Q: What surface of the target does this antibody Fv cover?

A: A mostly helical face of the Tfp pilus assembly protein PilF from Mucilaginibacter lappiensis, with some adjoining loops. All structures and binding effects here come from prediction, not laboratory testing.

Q: The target sequence is: MFNNDSTTNIQNIKNDVESGQYDYNKGTQQMNSRNFPEAEKHFLEALKYKDHLSKETYVNTLVNLGICCVNQEKPDQAKEYWQQAADLGDKDAANNLKVLNERLKHK

The starting design is: VH: EVQLVESGGGLVQPGKSLKLSCEASGFLNRNDIMHWVRQAPGRGLESVAYIYVDGSQIKYADAVKGRFTVSRDNAKNLLFLQMNILKSEDTAMYYCARESLLLFYWGQGTMVTVSS VL: DIQMTQSPSSLPASLGDRVTINCQASQDVGKFLNWYQQKPGKAPKLLIYYANNLADGVPSRFSGSGSGRDSSFTISSLESEDIGSYYCQQWKSSLWTFGPGTKLEIK

How are the residues labelled?

A: Numbering runs sequentially along each chain, without an antibody scheme. Binder residues carry HC or LC, for heavy or light chain; all others belong to the target.

Q: What does the first step, HC Phe27Glu, HC Leu102Asp and LC Phe32Leu, do?

A: The predicted effect is negative, so the start remains the working design. HC Phe27 originally rests against Lys91, Asp92 and Asn95, while the other two graze Arg103 and Asn71. The variant cannot be placed reliably, and no single mutation can be blamed.

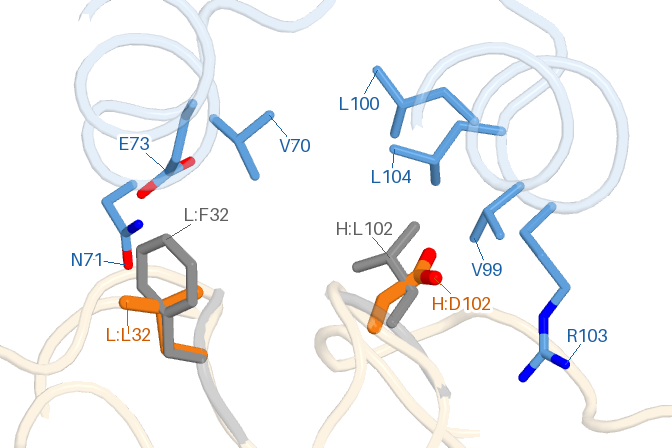
HC Leu102Asp and LC Phe32Leu overlaid on the earlier pose near Arg103 and Asn71, with old side chains gray, new ones orange and target residues blue. Only one of the repeated predictions is pictured each time, with dashes for its possible hydrogen bonds; the text counts only contacts that most of the models share.

Q: What about HC Leu101Trp, in CDR-H3?

A: It is predicted to bind far better and becomes the working design. The leucine lies against Trp82, Asn96 and Val99. Tryptophan keeps Trp82 and Val99, adds Val70 and Leu100, and hydrogen-bonds to Asn96. Its larger ring probably covers this mostly hydrophobic patch more fully.

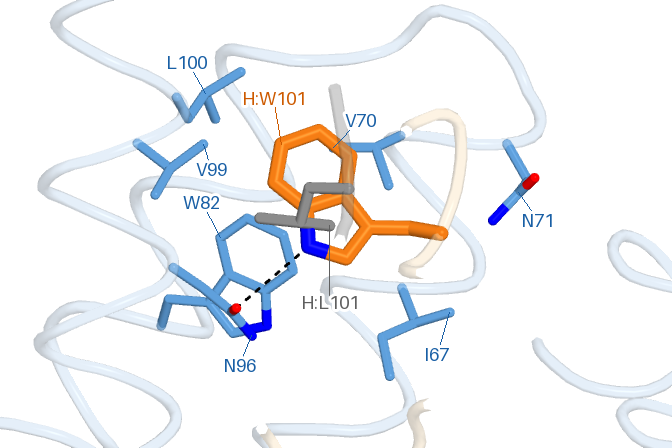
HC Leu101Trp with target Val70, Trp82, Asn96, Val99 and Leu100.

Q: And LC Phe32Tyr, in CDR-L1?

A: It comes out far behind in the prediction and is dropped. The phenylalanine sits against Arg34 and Phe36. With tyrosine no dependable pose emerges, so the contacts cannot explain the cost of one hydroxyl.

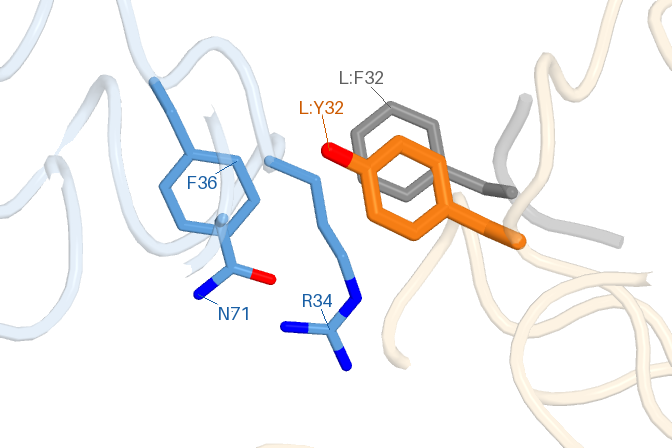
LC Phe32Tyr with target Arg34, Phe36 and Asn71.

Q: How does HC Leu103Trp fare?

A: It is a much poorer predicted binder and is not kept. The tryptophan retains the leucine's contact with Arg103 and adds Val99, so the contacts leave the decline unexplained.

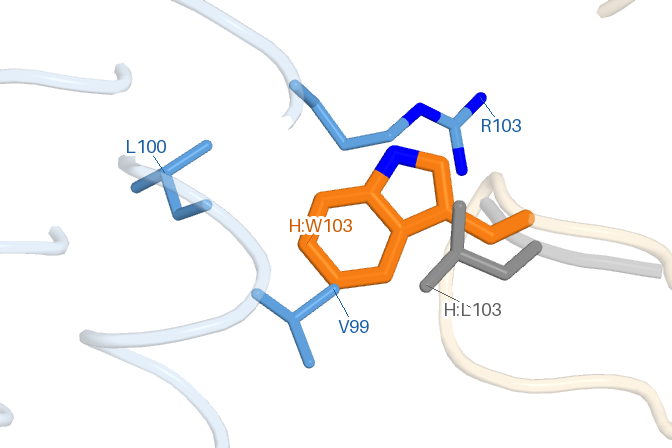
HC Leu103Trp with target Val99, Leu100 and Arg103.

Q: What follows from LC Asn53Glu, in CDR-L2?

A: The predicted effect is strongly negative, and the asparagine stays. It only brushes Glu73, but a glutamate would bring like charges together. Repulsion is plausible, though the variant's pose is too uncertain to confirm it.

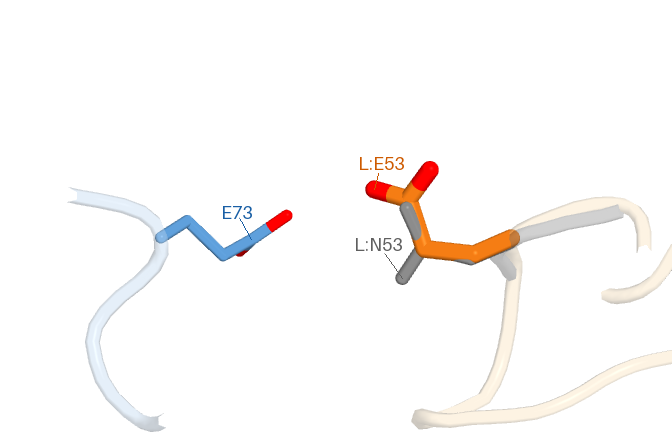
LC Asn53Glu overlaid on the earlier pose beside target Glu73.

Q: What if HC Phe27His, HC Leu103Trp and LC Trp91Phe come together?

A: The trio comes out ahead in the prediction, and all three enter the working design. HC His27 keeps the phenylalanine's contacts and adds a hydrogen bond to Asp92. HC Trp103 reaches Val99 and Leu100 besides Arg103. LC Phe91 keeps a backbone hydrogen bond to Arg34 but no longer leans on it. Meanwhile HC Trp101 trades Asn96, Val99 and Leu100 for Ile67. Credit cannot be divided, but since HC Leu103Trp alone is unfavorable, its effect evidently depends on context.

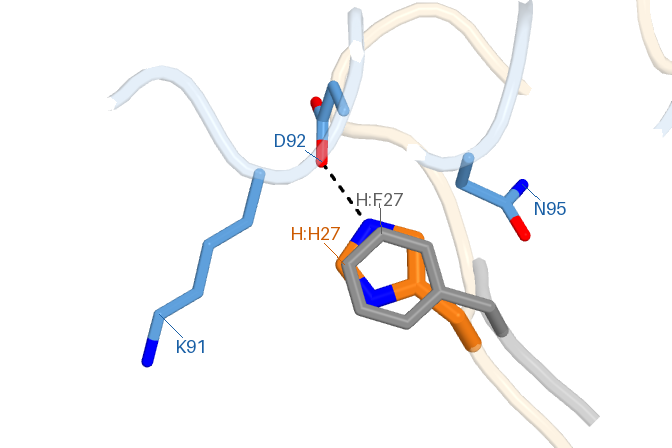
HC Phe27His with target Lys91, Asp92 and Asn95.

Q: What about HC His27Ile, HC Asn29Tyr and LC Ser94Gly?

A: This variant is predicted to bind far worse and is discarded. The original side chains all make hydrogen bonds: HC His27 to Asp92, HC Asn29 to Asn95 and Asn96, and LC Ser94 to Arg34. Disrupting these may be the cause, but the new pose is unreliable.

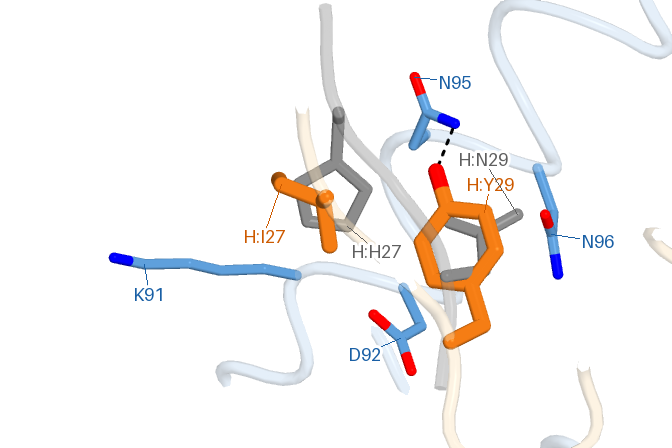
HC Asn29Tyr and HC His27Ile with target Lys91, Asp92, Asn95 and Asn96.

Q: And HC Ile33Asn, in CDR-H1?

A: It falls far behind in the prediction, so isoleucine stays. Either residue only skims Arg34. Elsewhere, HC Trp101 regains Val99, but HC Arg30 stops resting on Asp92 and LC Ser94 loses its bond to Arg34. The isoleucine may therefore help position the binding loops.

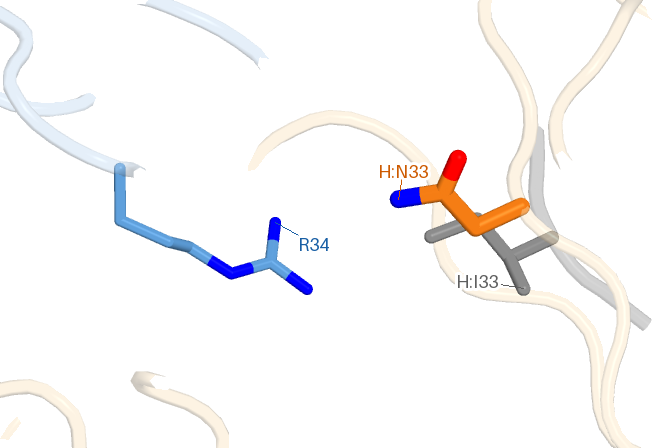
HC Ile33Asn beside target Arg34.

Q: What does HC Glu99Pro do in CDR-H3?

A: Its predicted effect is strongly negative, and it is dropped. The glutamate forms a salt bridge with Arg34, whereas proline makes no lasting contact. The pose shifts: HC His27 leaves Asp92, and HC Asn29 loses its bond to Asn96. HC Arg98 now pairs with Asp92, but the like-charged HC Asp32 also approaches it. Both the lost charge and proline's backbone constraint could contribute.

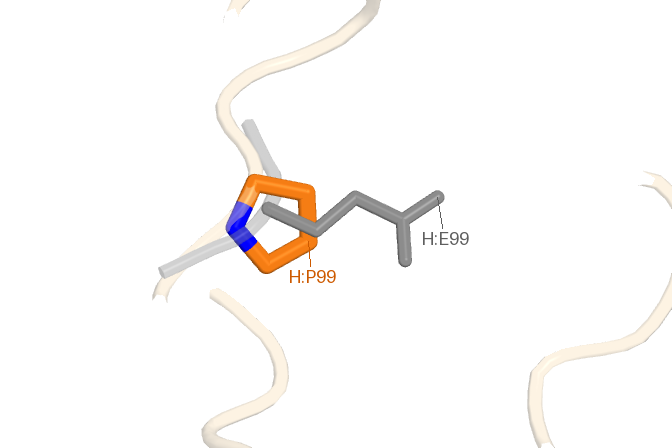
HC Glu99Pro with the old binder overlaid on the new pose and no target residue near enough to draw.

Q: How about HC Leu28Arg, HC Arg30Lys and LC Phe91Gly?

A: They give a far poorer predicted binder, and none is kept. Beforehand, HC Leu28 grazes Asp92, LC Phe91 bonds to Arg34 through its backbone, and HC Arg30 forms salt bridges with Asp90 and Asp92 plus a hydrogen bond to Asn60. Lysine may not reproduce that network, but three mutations and an uncertain pose leave the cause open.

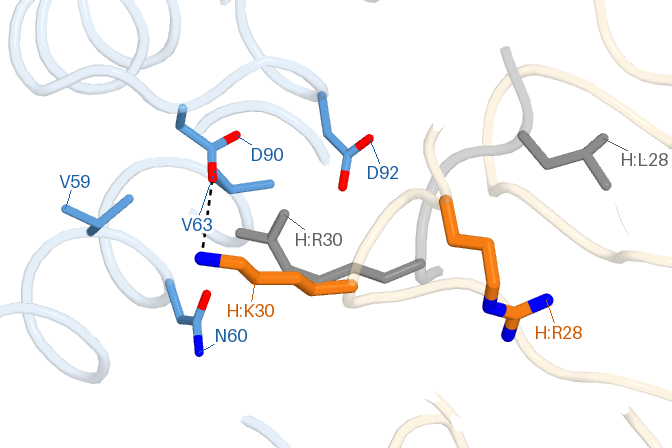
HC Arg30Lys and HC Leu28Arg with target Asn60, Asp90 and Asp92.

Q: And HC Arg30Leu alone?

A: It is predicted to bind much worse, so arginine remains. Only the backbone hydrogen bond to Asp92 survives. Leucine loses both salt bridges and the Asn60 bond, suggesting that this acidic spot needs a long, positively charged donor.

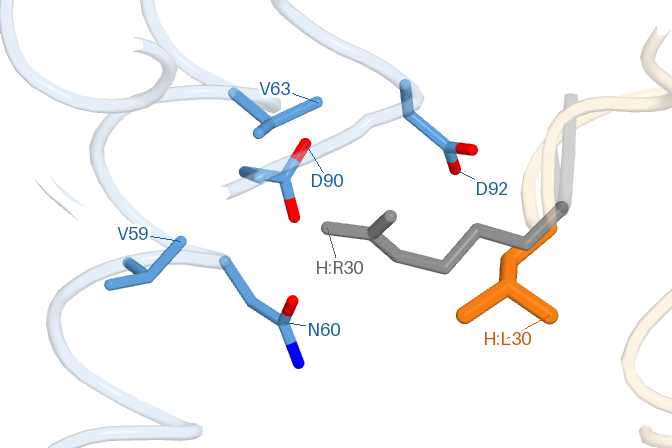
HC Arg30Leu with target Asn60, Asp90 and Asp92.

Q: What happens with HC Arg30Tyr, HC Tyr105Gly and LC Phe32Asn?

A: The set lands far behind in the prediction and is discarded. HC Tyr30 still bonds to Asn60 and touches Asp92, but forms no salt bridges. HC Gly105 lacks the tyrosine's hydrogen bond to Arg103, and LC Asn32 keeps Arg34 but loses Phe36. Any of these losses could matter, and new bonds elsewhere, to Asn32 and Asn71, apparently do not compensate.

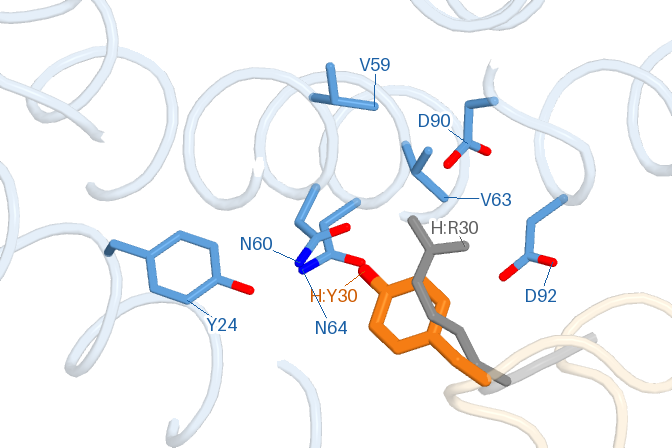
HC Arg30Tyr with target Asn60, Asp90 and Asp92.

Q: What about HC Asn31Phe?

A: The predicted effect is strongly negative, and asparagine stays. It hydrogen-bonds to Asn64 and touches Ile67. Phenylalanine spreads across Asn60, Val63, Asn64 and Ile67 but loses the bond. Covering polar amides without a partner probably costs more than the extra packing returns.

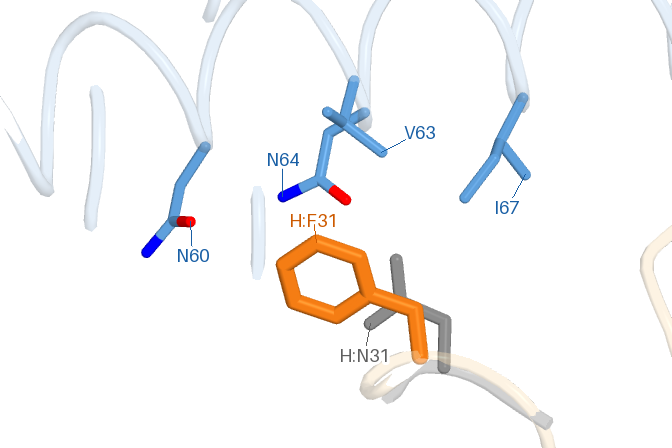
HC Asn31Phe with target Asn60, Val63, Asn64 and Ile67.

Q: And LC Tyr50Arg, in CDR-L2?

A: It is a better predicted binder and becomes the working design. Tyrosine bonds to the Asn71 backbone and lies against Glu73. Arginine instead forms a salt bridge with Glu73, taking over from LC Lys31. HC Tyr52 also gains a hydrogen bond to Asn32 and HC Trp101 reaches Arg34, while HC Trp103 leaves Val99 and Leu100. The charge pairing probably helps, though the rearrangement may contribute too.

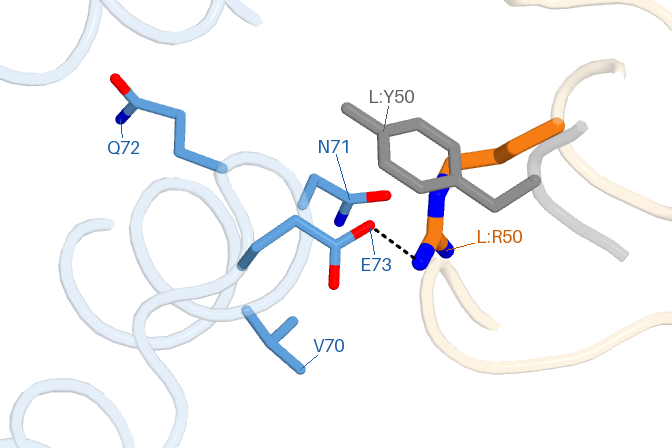
LC Tyr50Arg with target Val70, Asn71 and Glu73.

Q: What do LC Gly30Tyr, LC Phe32Tyr and LC Asn52Ser do?

A: The predicted effect is about neutral, so the working design stands. LC positions 30 and 52 make no steady contact before or after. LC Tyr32 keeps the ring's contacts and adds a hydrogen bond to the Arg34 backbone. LC Arg50 and LC Asn53 also gain hydrogen bonds, without net benefit. Unlike before, LC Tyr32 is tolerated, which again suggests that context matters.

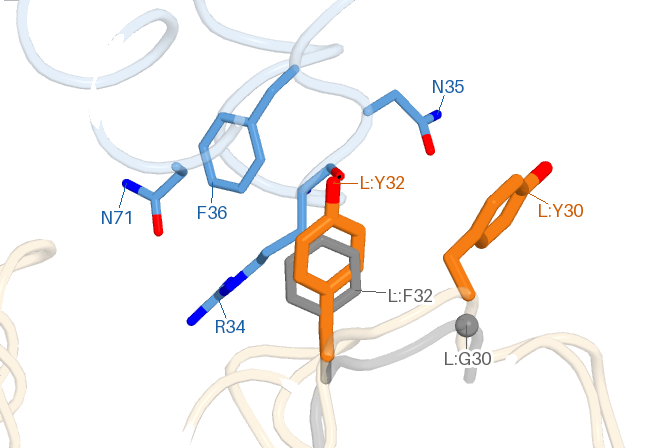
LC Phe32Tyr and LC Gly30Tyr with target Arg34, Asn35 and Phe36.

Q: Which design is best overall?

A: The one carrying HC Phe27His, HC Leu101Trp, HC Leu103Trp, LC Tyr50Arg and LC Trp91Phe. It is predicted to bind far better than the start, with a confidently modelled interface.

Its sequence is: VH: EVQLVESGGGLVQPGKSLKLSCEASGHLNRNDIMHWVRQAPGRGLESVAYIYVDGSQIKYADAVKGRFTVSRDNAKNLLFLQMNILKSEDTAMYYCARESWLWFYWGQGTMVTVSS VL: DIQMTQSPSSLPASLGDRVTINCQASQDVGKFLNWYQQKPGKAPKLLIYRANNLADGVPSRFSGSGSGRDSSFTISSLESEDIGSYYCQQFKSSLWTFGPGTKLEIK

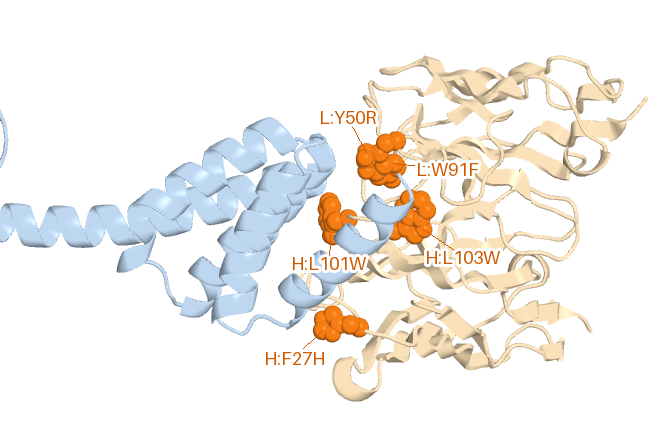
The whole final complex, with the target pale blue, the binder pale orange and side chains differing from the start as orange spheres.

Q: What does this target want from a binder?

A: The predictions favor a hydrophobic CDR-H3 surrounded by matched charges and hydrogen bonds. Tryptophan at HC 101 gives the clearest single gain. In the final model it lies against Met31, Arg34, Phe36 and Ile67, while HC Leu102 covers Val70, Trp82, Asn96 and Val99. LC Phe32 adds a ring against Arg34 and Phe36.

Around that core, they favor HC Arg30 facing Asp90 and Asp92, LC Arg50 facing Glu73, and HC Glu99 facing Arg34. LC Asp56 also pairs with Arg103. Polar side chains suit HC 27, 29 and 31, where they bond to Asp92, Asn95, Asn96 and Asn64.

The predictions argue against removing the charges at HC 30 or 99, placing an acid near Glu73, and replacing HC Asn31 with a bulky nonpolar ring or HC Ile33 with asparagine. HC Trp103 and LC Tyr32 appear acceptable only in some backgrounds, and extra contacts alone do not ensure better predicted binding.